The target is a universal stress protein from Burkholderiaceae.

Target sequence: MYERILVAVDGGDSADLAMTQAIGMARAFHADIKLLYVVDDSEFFDTAGMADTAMVLSQLVQGGERALDLAAERCSQAGVTCIKELVERPLGRGNISETIVERADTWPADLIVMGTHGRRGMRRVIMGSVSEGVVAQTSKPVLLIRAEASSVAAGRRGQVG

Starting minibinder sequence: EGRIAIRRLRNGKSLLRFEDDDGNEYALALTREQLERIFREGGPNVDLDDLEPDDDFDDDGPVTISPPISPADIRRRLVRYLRRRRRR

Predicted structure:
């Protein structure tokens, strides 16, 4: 019976910090991590033509797979067991938070970890809405992490040092 | 070693907010029962029943001064809580 931490990955700086915290806890506990990426398909439904929609979805999926692969590599380097899952279509009525909660219930997770504000410089997902939805729907503890924009810039300046 | 700000959400959960030295923000969303079990000792110094519920994730909510609690301490307390609750 291993402890189980679900990390919602979106590839942004807040998600990177969320991974750092999740890995630290998993190492302390020998816990397993599930890395979950849910594709936000809400924007591409405004796209004309089916060919354009398929291309946009493929690019979103590839981006999600890259984010999952990078996060899984961090787990591997830290000696933390993890599994990856990409969900191309949110559950129900396109609700990303409902998808996260459903996956946290079925694995099951003991803790949900997620970054807020999405990718740096891109706010195509209403991250407050997703985070709020997860918190509203789950009975599990939720750890939310928001990277400070100025601290990200400072960190980039000294990242090799 | 930061201070903790606490808000009560309209769904009955508590949101504990704190920062690290780099200004990164953390929020831990817990049911009342989870909060009480995780923070039995050295927890936030506030009467949770006096907090007004709010649906907003704005950081303007009530500020509670508690013993300094670092992100590492929060992680350690979460680890302890998860270990205890998983067997039934």
């Amino acid at each position: 019976m291993y402890e189980r931490i679900l990390v919602a990955v979106d590839g942004g700086d807040s998600a990177d910090l969320a991974m750092t915290q999740a890995i630290g806890m998993a190492r302390a506990f020998h816990a397993d991590i599930k890395l979950l990426y849910v594709v936000d398909d809400s924007e591409f439904f405004d796209t004309a033509g089916m060919a354009d929609t398929a291309m946009v979805l493929s690019q979103l999926v590839q981006g999600g797979e890259r984010a999952l692969d990078l996060a899984a590599e961090r787990c591997s380097q830290a000696g933390v067991t993890c599994i990856k899952e990409l969900v191309e279509r949110p559950l129900g009525r396109g609700n990303i938070s409902e998808t996260i909660v459903e996956r946290a219930d079925t694995w099951p997770a003991d803790l949900i970890v997620m970054g807020t504000h999405g990718r740096r410089g891109m706010r195509r997902v209403i991250m407050g809405s997703v985070s709020e939805g997860v918190v509203a729907q789950t009975s599990k503890p939720v750890l939310l992490i928001r990277a400070e924009a100025s601290s990200v810039a400072a960190g980039r300046r000294g990242q090799v040092g | 070693e930061g201070r903790i700000a606490i808000r009560r959400l309209r769904n009955g959960k508590s949101l504990l907010r704190f920062e690290d030295d780099d200004g990164n923000e953390y929020a831990l969303a817990l049911t009342r029962e989870q909060l009480e079990r995780i923070f039995r000792e050295g927890g936030p110094n506030v009467d949770l029943d006096d907090l007004e519920p709010d649906d907003d994730f704005d950081d303007d909510g009530p500020v509670t001064i508690s013993p300094p609690i670092s992100p590492a301490d929060i992680r350690r307390r979460l680890v302890r809580y998860l270990r205890r609750r998983r067997r039934r």

All structures and changes in binding described here are computational predictions, not measurements.

The first mutant is A27E, in the binder's third strand, where the alanine makes a backbone hydrogen bond with target L144 and rests against it. The modelled interface deteriorates sharply. The glutamate keeps both contacts, but the binder shifts and loses contacts with target A147, E132 and M25. A long, charged side chain probably fits poorly on this hydrophobic patch. The starting design remains the current lead.

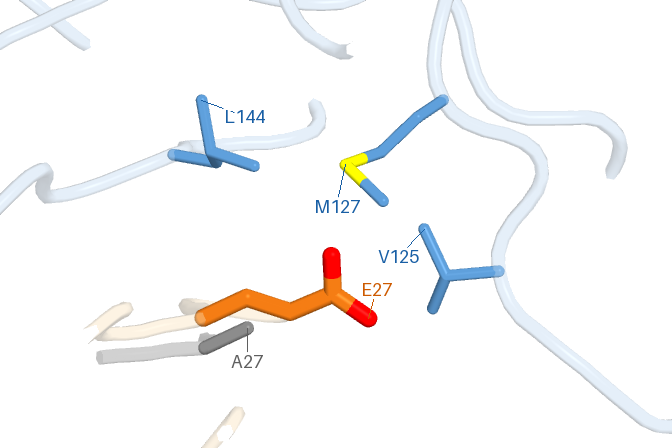
A27E, with the old side chain in gray, the new one in orange and target V125, M127 and L144 in blue. Only one of the repeated predictions is pictured each time, with dashes for its possible hydrogen bonds; only those that persist from model to model count as bonds in the text.

E25R reverses a charge in the same strand, where the glutamate pairs with the backbone of target R146, lies against that residue and forms a salt bridge with it. The predicted loss is large. The backbone bond survives, but two positive charges now sit together, and their repulsion may drive the accompanying shift in pose.

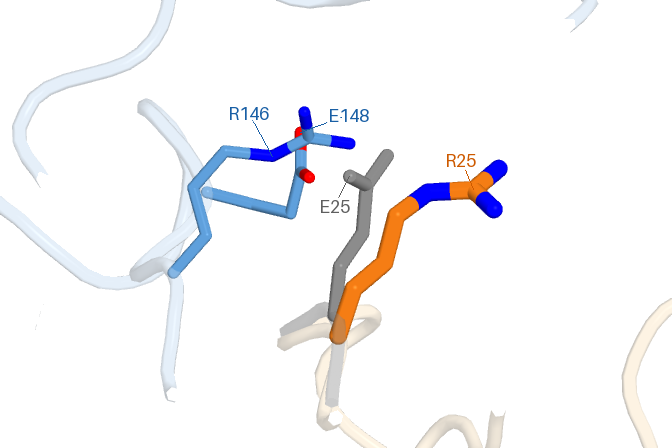
E25R beside target R146 and E148.

In the binder's second helix, R86K replaces an arginine that touches target M1 and forms a salt bridge with target E3. The prediction is essentially unchanged. The lysine still contacts E3 but bridges to target D110 instead, suggesting that either acidic partner will serve.

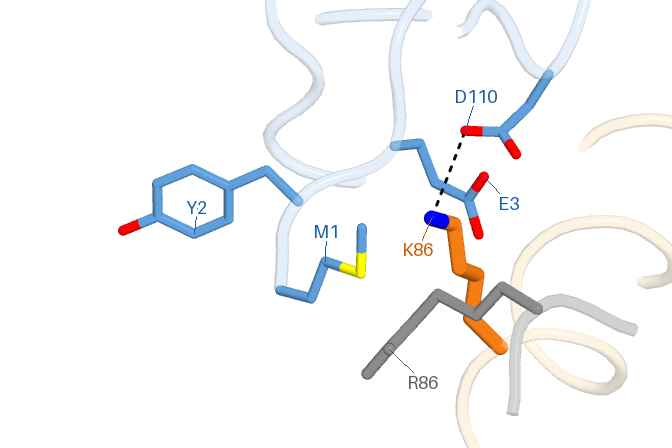
R86K with target M1, Y2, E3 and D110.

Next door, R85H replaces an arginine that forms a salt bridge with target D110. This mutant comes out level with the current lead. Histidine finds no stable partner, while binder D58 gains a salt bridge with target R123. Either the original bridge contributes little or the new one compensates.

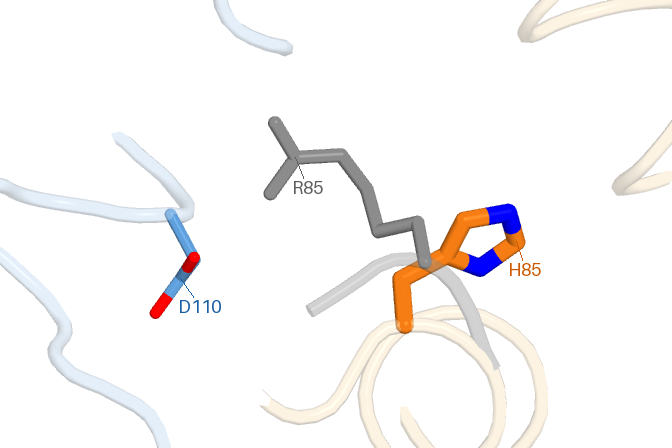
R85H near target D110.

R83Y puts an aromatic ring where the binder's arginine leans against target F29. The modelled interface holds steady. Tyrosine meets the same phenylalanine, and its ring apparently offers no advantage over the arginine side chain.

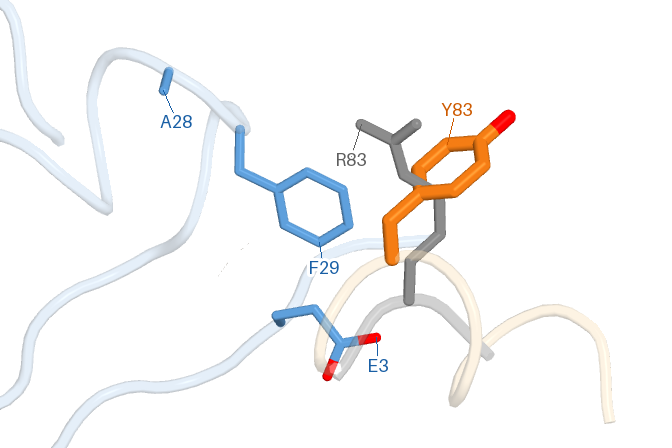
R83Y with target E3, A28 and F29.

E25W/A29S/Q34K/F57I changes several parts of the binder together. E25 pairs with target R146, A29 touches target V135 and bonds to the V142 backbone, Q34 meets target S139 and P141, and F57 lies against target E132. The mutant comes out far behind in the prediction. It cannot be placed reliably on the target, so there are no new contacts to interpret, and no single replacement can be blamed.

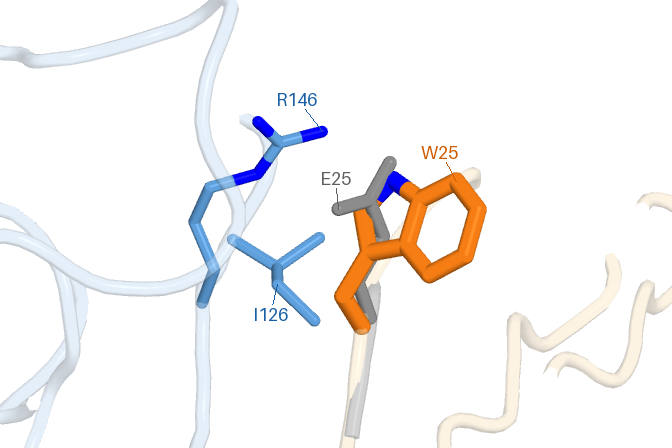
E25W, from the combined mutant, with target I126 and R146.

L82F enlarges a binder leucine nestled among target F29, D110 and L111. There is no appreciable predicted gain or loss. The phenylalanine keeps those neighbours and reaches target E3, but binder R83 and R86 lose their packing with F29 and E3, respectively. The extra bulk seems to trade one contact for another.

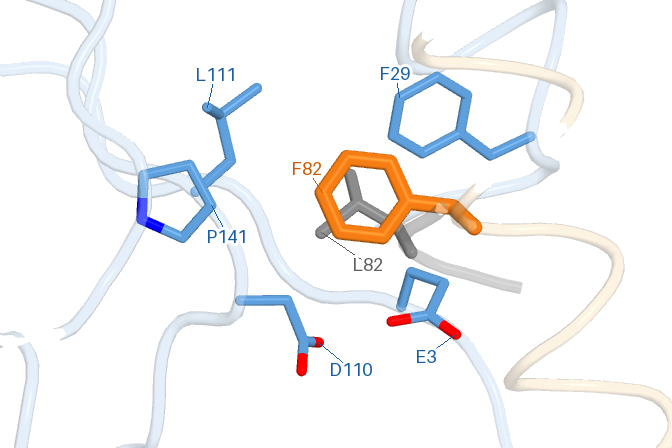
L82F among target E3, F29, D110, L111 and P141.

D22M alters a binder loop residue that only grazes target E148 and S151. The prediction stays about where it was. Methionine settles against S151, but a small polar residue at the edge of the interface probably offers little hydrophobic surface to bury.

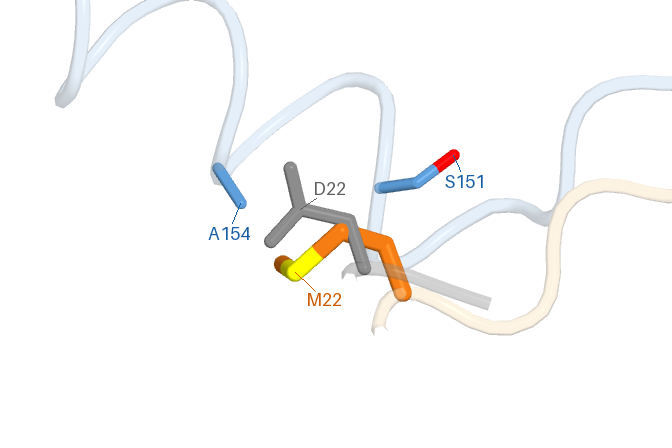
D22M near target S151 and A154.

R83G removes altogether a binder side chain that rests on target F29. The result is a predicted tie with the current lead. Glycine makes no lasting contact with the target. Taken with the tyrosine mutant, this suggests that the side chain at 83 contributes little in this design.

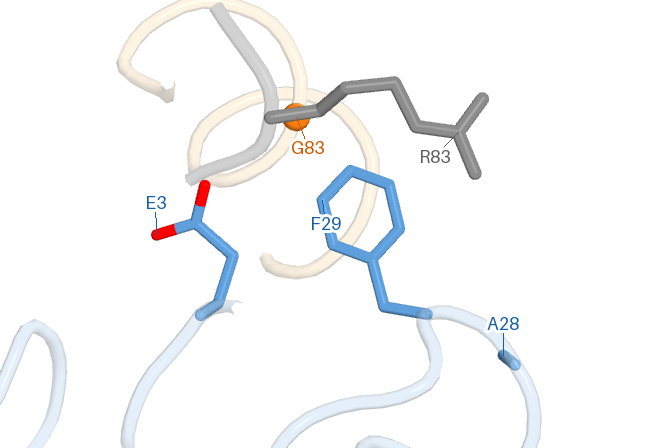
R83G opposite target E3, A28 and F29.

E25A/A27K/L30N/R86H replaces the binder's strand residues facing target R146, L144 and P141, respectively, along with the helix arginine beside target M1 and E3. The modelled interface deteriorates severely, and no dependable pose emerges. Putting charged or polar groups against hydrophobic residues while removing salt bridges is a plausible cause, though the effects cannot be separated.

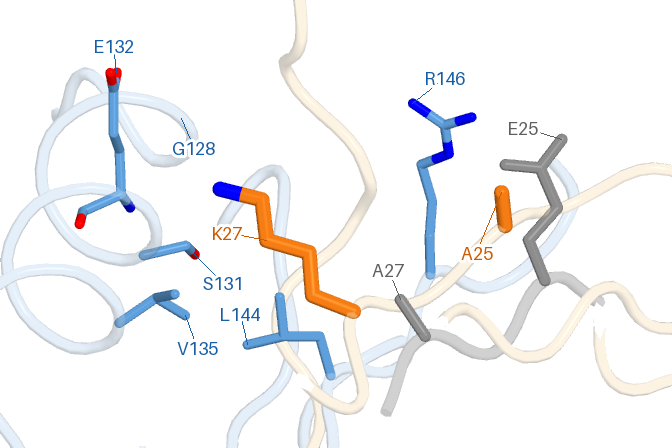
E25A and A27K, with the mutant laid onto the earlier design's pose, near target G128, S131, E132, V135, L144 and R146.

V79T introduces a hydroxyl where the binder's valine contacts target F29. The predicted effect is neutral. Threonine keeps the contact, presumably because it has nearly the same size and branched shape as valine.

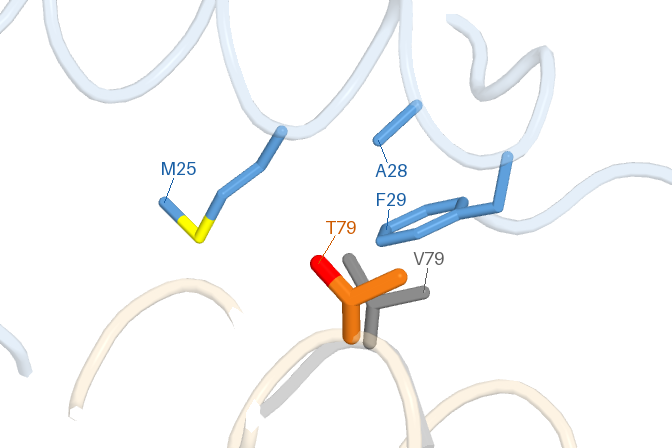
V79T with target M25, A28 and F29.

In G23A/L28V/V79L/R83H, the binder residues replaced are a glycine that brushes target E148, a leucine against target L143, and two helix residues on target F29. A large predicted loss follows, and the binder's placement becomes uncertain. Shortening L28 or restricting the backbone at G23 could disturb the strand, but without trustworthy contacts the cause remains open.

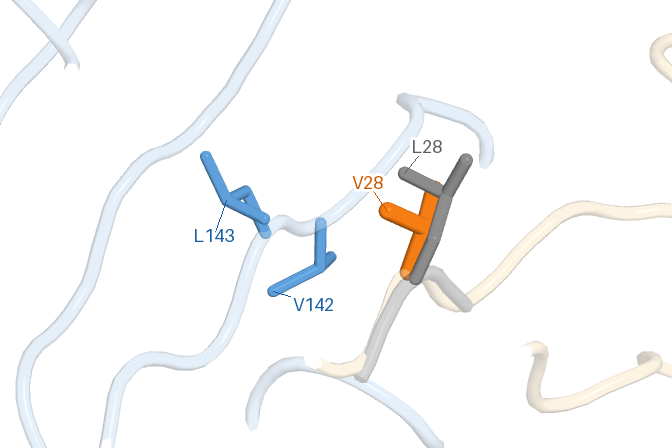
L28V, from the combined mutant, beside target V142 and L143.

E25Y/A29F/Q34Y/R87W installs four aromatic residues in the binder. Originally, E25 engages target R146, A29 meets target V135 and V142, Q34 meets target S139 and P141, and R87 has no regular partner. This mutant comes out behind in the prediction. Y25 spreads across target R123, R124, V125 and R146, and F29 adds target M127 and L144. However, the pose shifts, the salt bridge to R146 and hydrogen bond to S139 disappear, and binder A27 loses its packing with L144. The added surface apparently fails to repay what is disrupted.

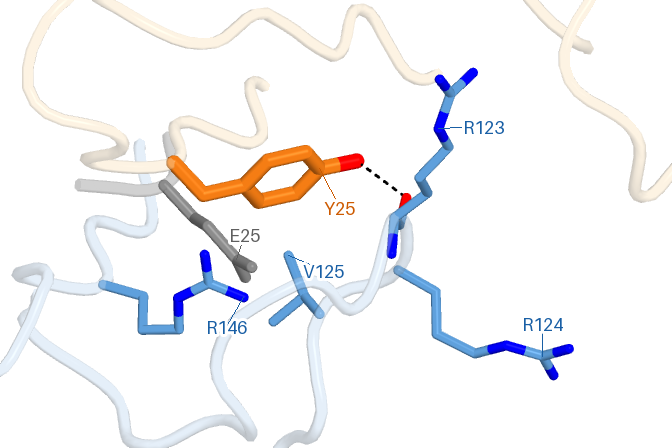
E25Y, from the combined mutant, with target R123, R124, V125 and R146.

L28M/A29F/V79Y/R83M changes the binder's strand where it meets target L143, V135 and V142, and its helix where it meets target F29. The modelled interface deteriorates markedly. Binder F29 gains hydrophobic neighbours and Y79 reaches target A28, but M28 only skims target L143, M83 has no steady partner and the pose moves. Both mutants containing A29F lose the packing of binder A27 against target L144, hinting that the ring crowds the strand, although neither isolates it.

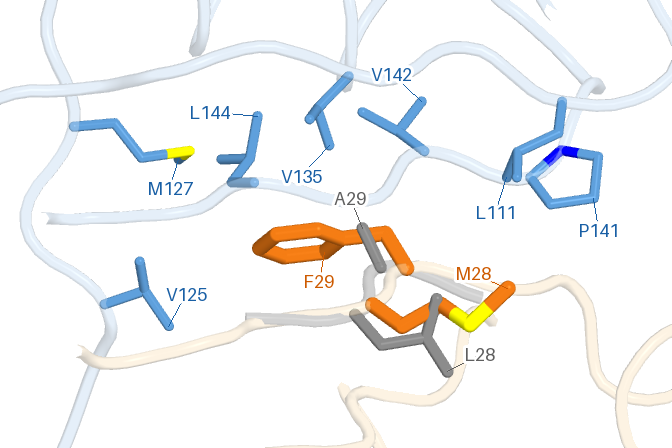
A29F and L28M with target L111, V125, M127, V135, P141, V142 and L144.

R75L replaces an arginine in the binder's second helix that lies against target G24 and M25. The modelled interface improves, and this mutant becomes the current lead. The leucine contacts target L143, which binder L28 also touches. A compact hydrophobic side chain probably suits this nonpolar patch better than a charged one, which is costly to shield from water.

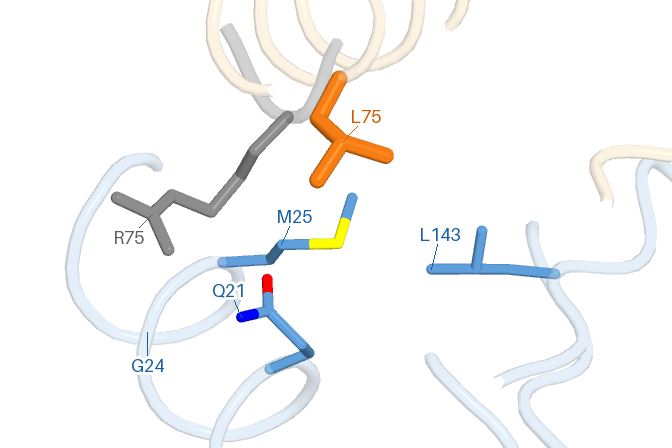
R75L with target Q21, G24, M25 and L143.

F57M/D60E/V79M/R86K is built on R75L. In that design, binder F57 touches target E132, D60 has no consistent contact, and V79 meets target M25 and F29. Binder R86 touches target M1 and E3, bonds to the Y2 backbone and bridges to D110. The combination gives a predicted gain, and all four replacements enter the current lead.

M57 now contacts target M127 and V135 as well as E132, E60 reaches target R124, and M79 adds target E3. K86 keeps the arginine's partners, though it approaches the positive charge of target R4. Binder D58 also gains contacts with target I126 and M127, and binder R80 with target F29. Fuller engagement of the target loop around M127 may explain the gain, but no replacement can take the credit alone, and R86K by itself was neutral in the starting design.

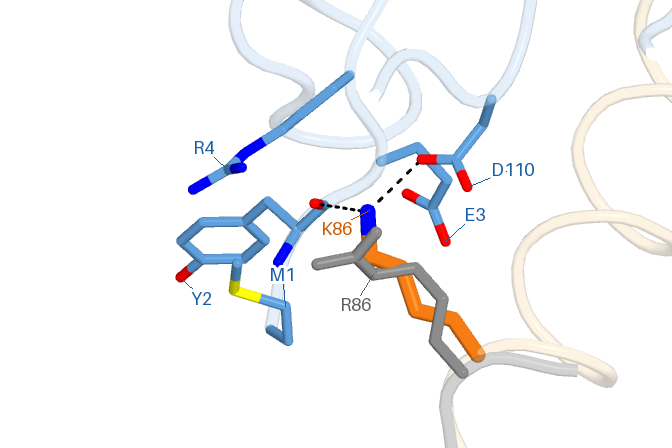
R86K, from the combined mutant, with target M1, Y2, E3, R4 and D110.

L78F enlarges a leucine of the current lead that sits against target L111 and P141. It comes out far behind in the prediction and is not kept. The phenylalanine touches the same residues, and the small changes elsewhere do not readily explain so large a loss. The space may simply be too tight for a rigid ring.

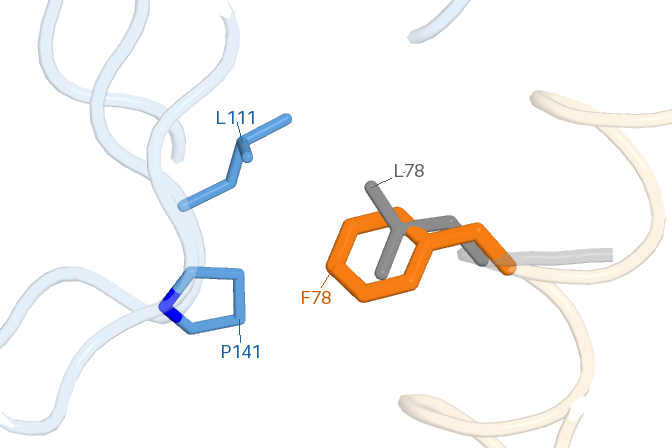
L78F against target L111 and P141.

The best design overall carries F57M/D60E/R75L/V79M/R86K. It comes out far ahead of the starting design in the prediction, with a confidently modelled interface.

Final sequence: EGRIAIRRLRNGKSLLRFEDDDGNEYALALTREQLERIFREGGPNVDLDDLEPDDDMDDEGPVTISPPISPADILRRLMRYLRRRKRR

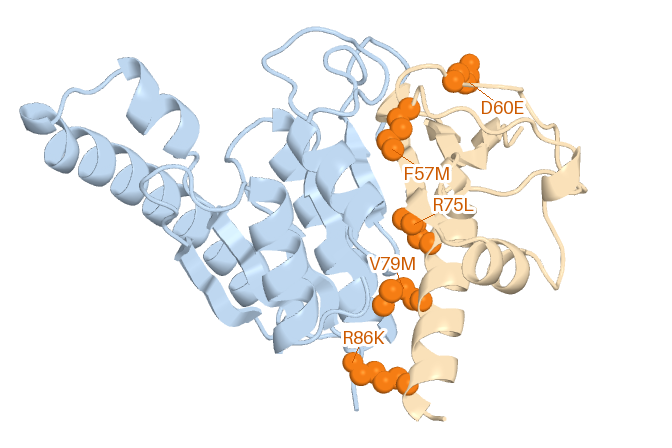
The final complex, with the target in pale blue, the binder in pale orange and the side chains that differ from the start as orange spheres.

Against this target, the predictions favor a binder strand whose positions 25, 27 and 29 pair with the backbone of target R146, L144 and V142. The preferred strand has small alanines at 27 and 29, leucines at 28 and 30 against target L143 and P141, and glutamate at 25. That glutamate begins in a salt bridge with target R146 and ends up bonding to the backbone of target R124 and V125, in basic surroundings either way. Every mutant that alters this strand falls behind, though only A27E and E25R were tested alone.

Beside the strand, the predictions favor a helix with medium-sized hydrophobic side chains: leucine at 75 against target M25 and L143, and leucine at 78 against target L111 and P141. Methionines at binder 57 and 79 and glutamate at 60 are supported only as part of a combination. Binder positions 22, 82, 83 and 85 tolerate the single replacements tried, and either arginine or lysine serves at 86, near target E3 and D110. What the predictions argue against is a positive charge at 25, a long charged side chain at 27, phenylalanine at 78 and, more tentatively, aromatic bulk that adds contacts at the cost of shifting the paired strand.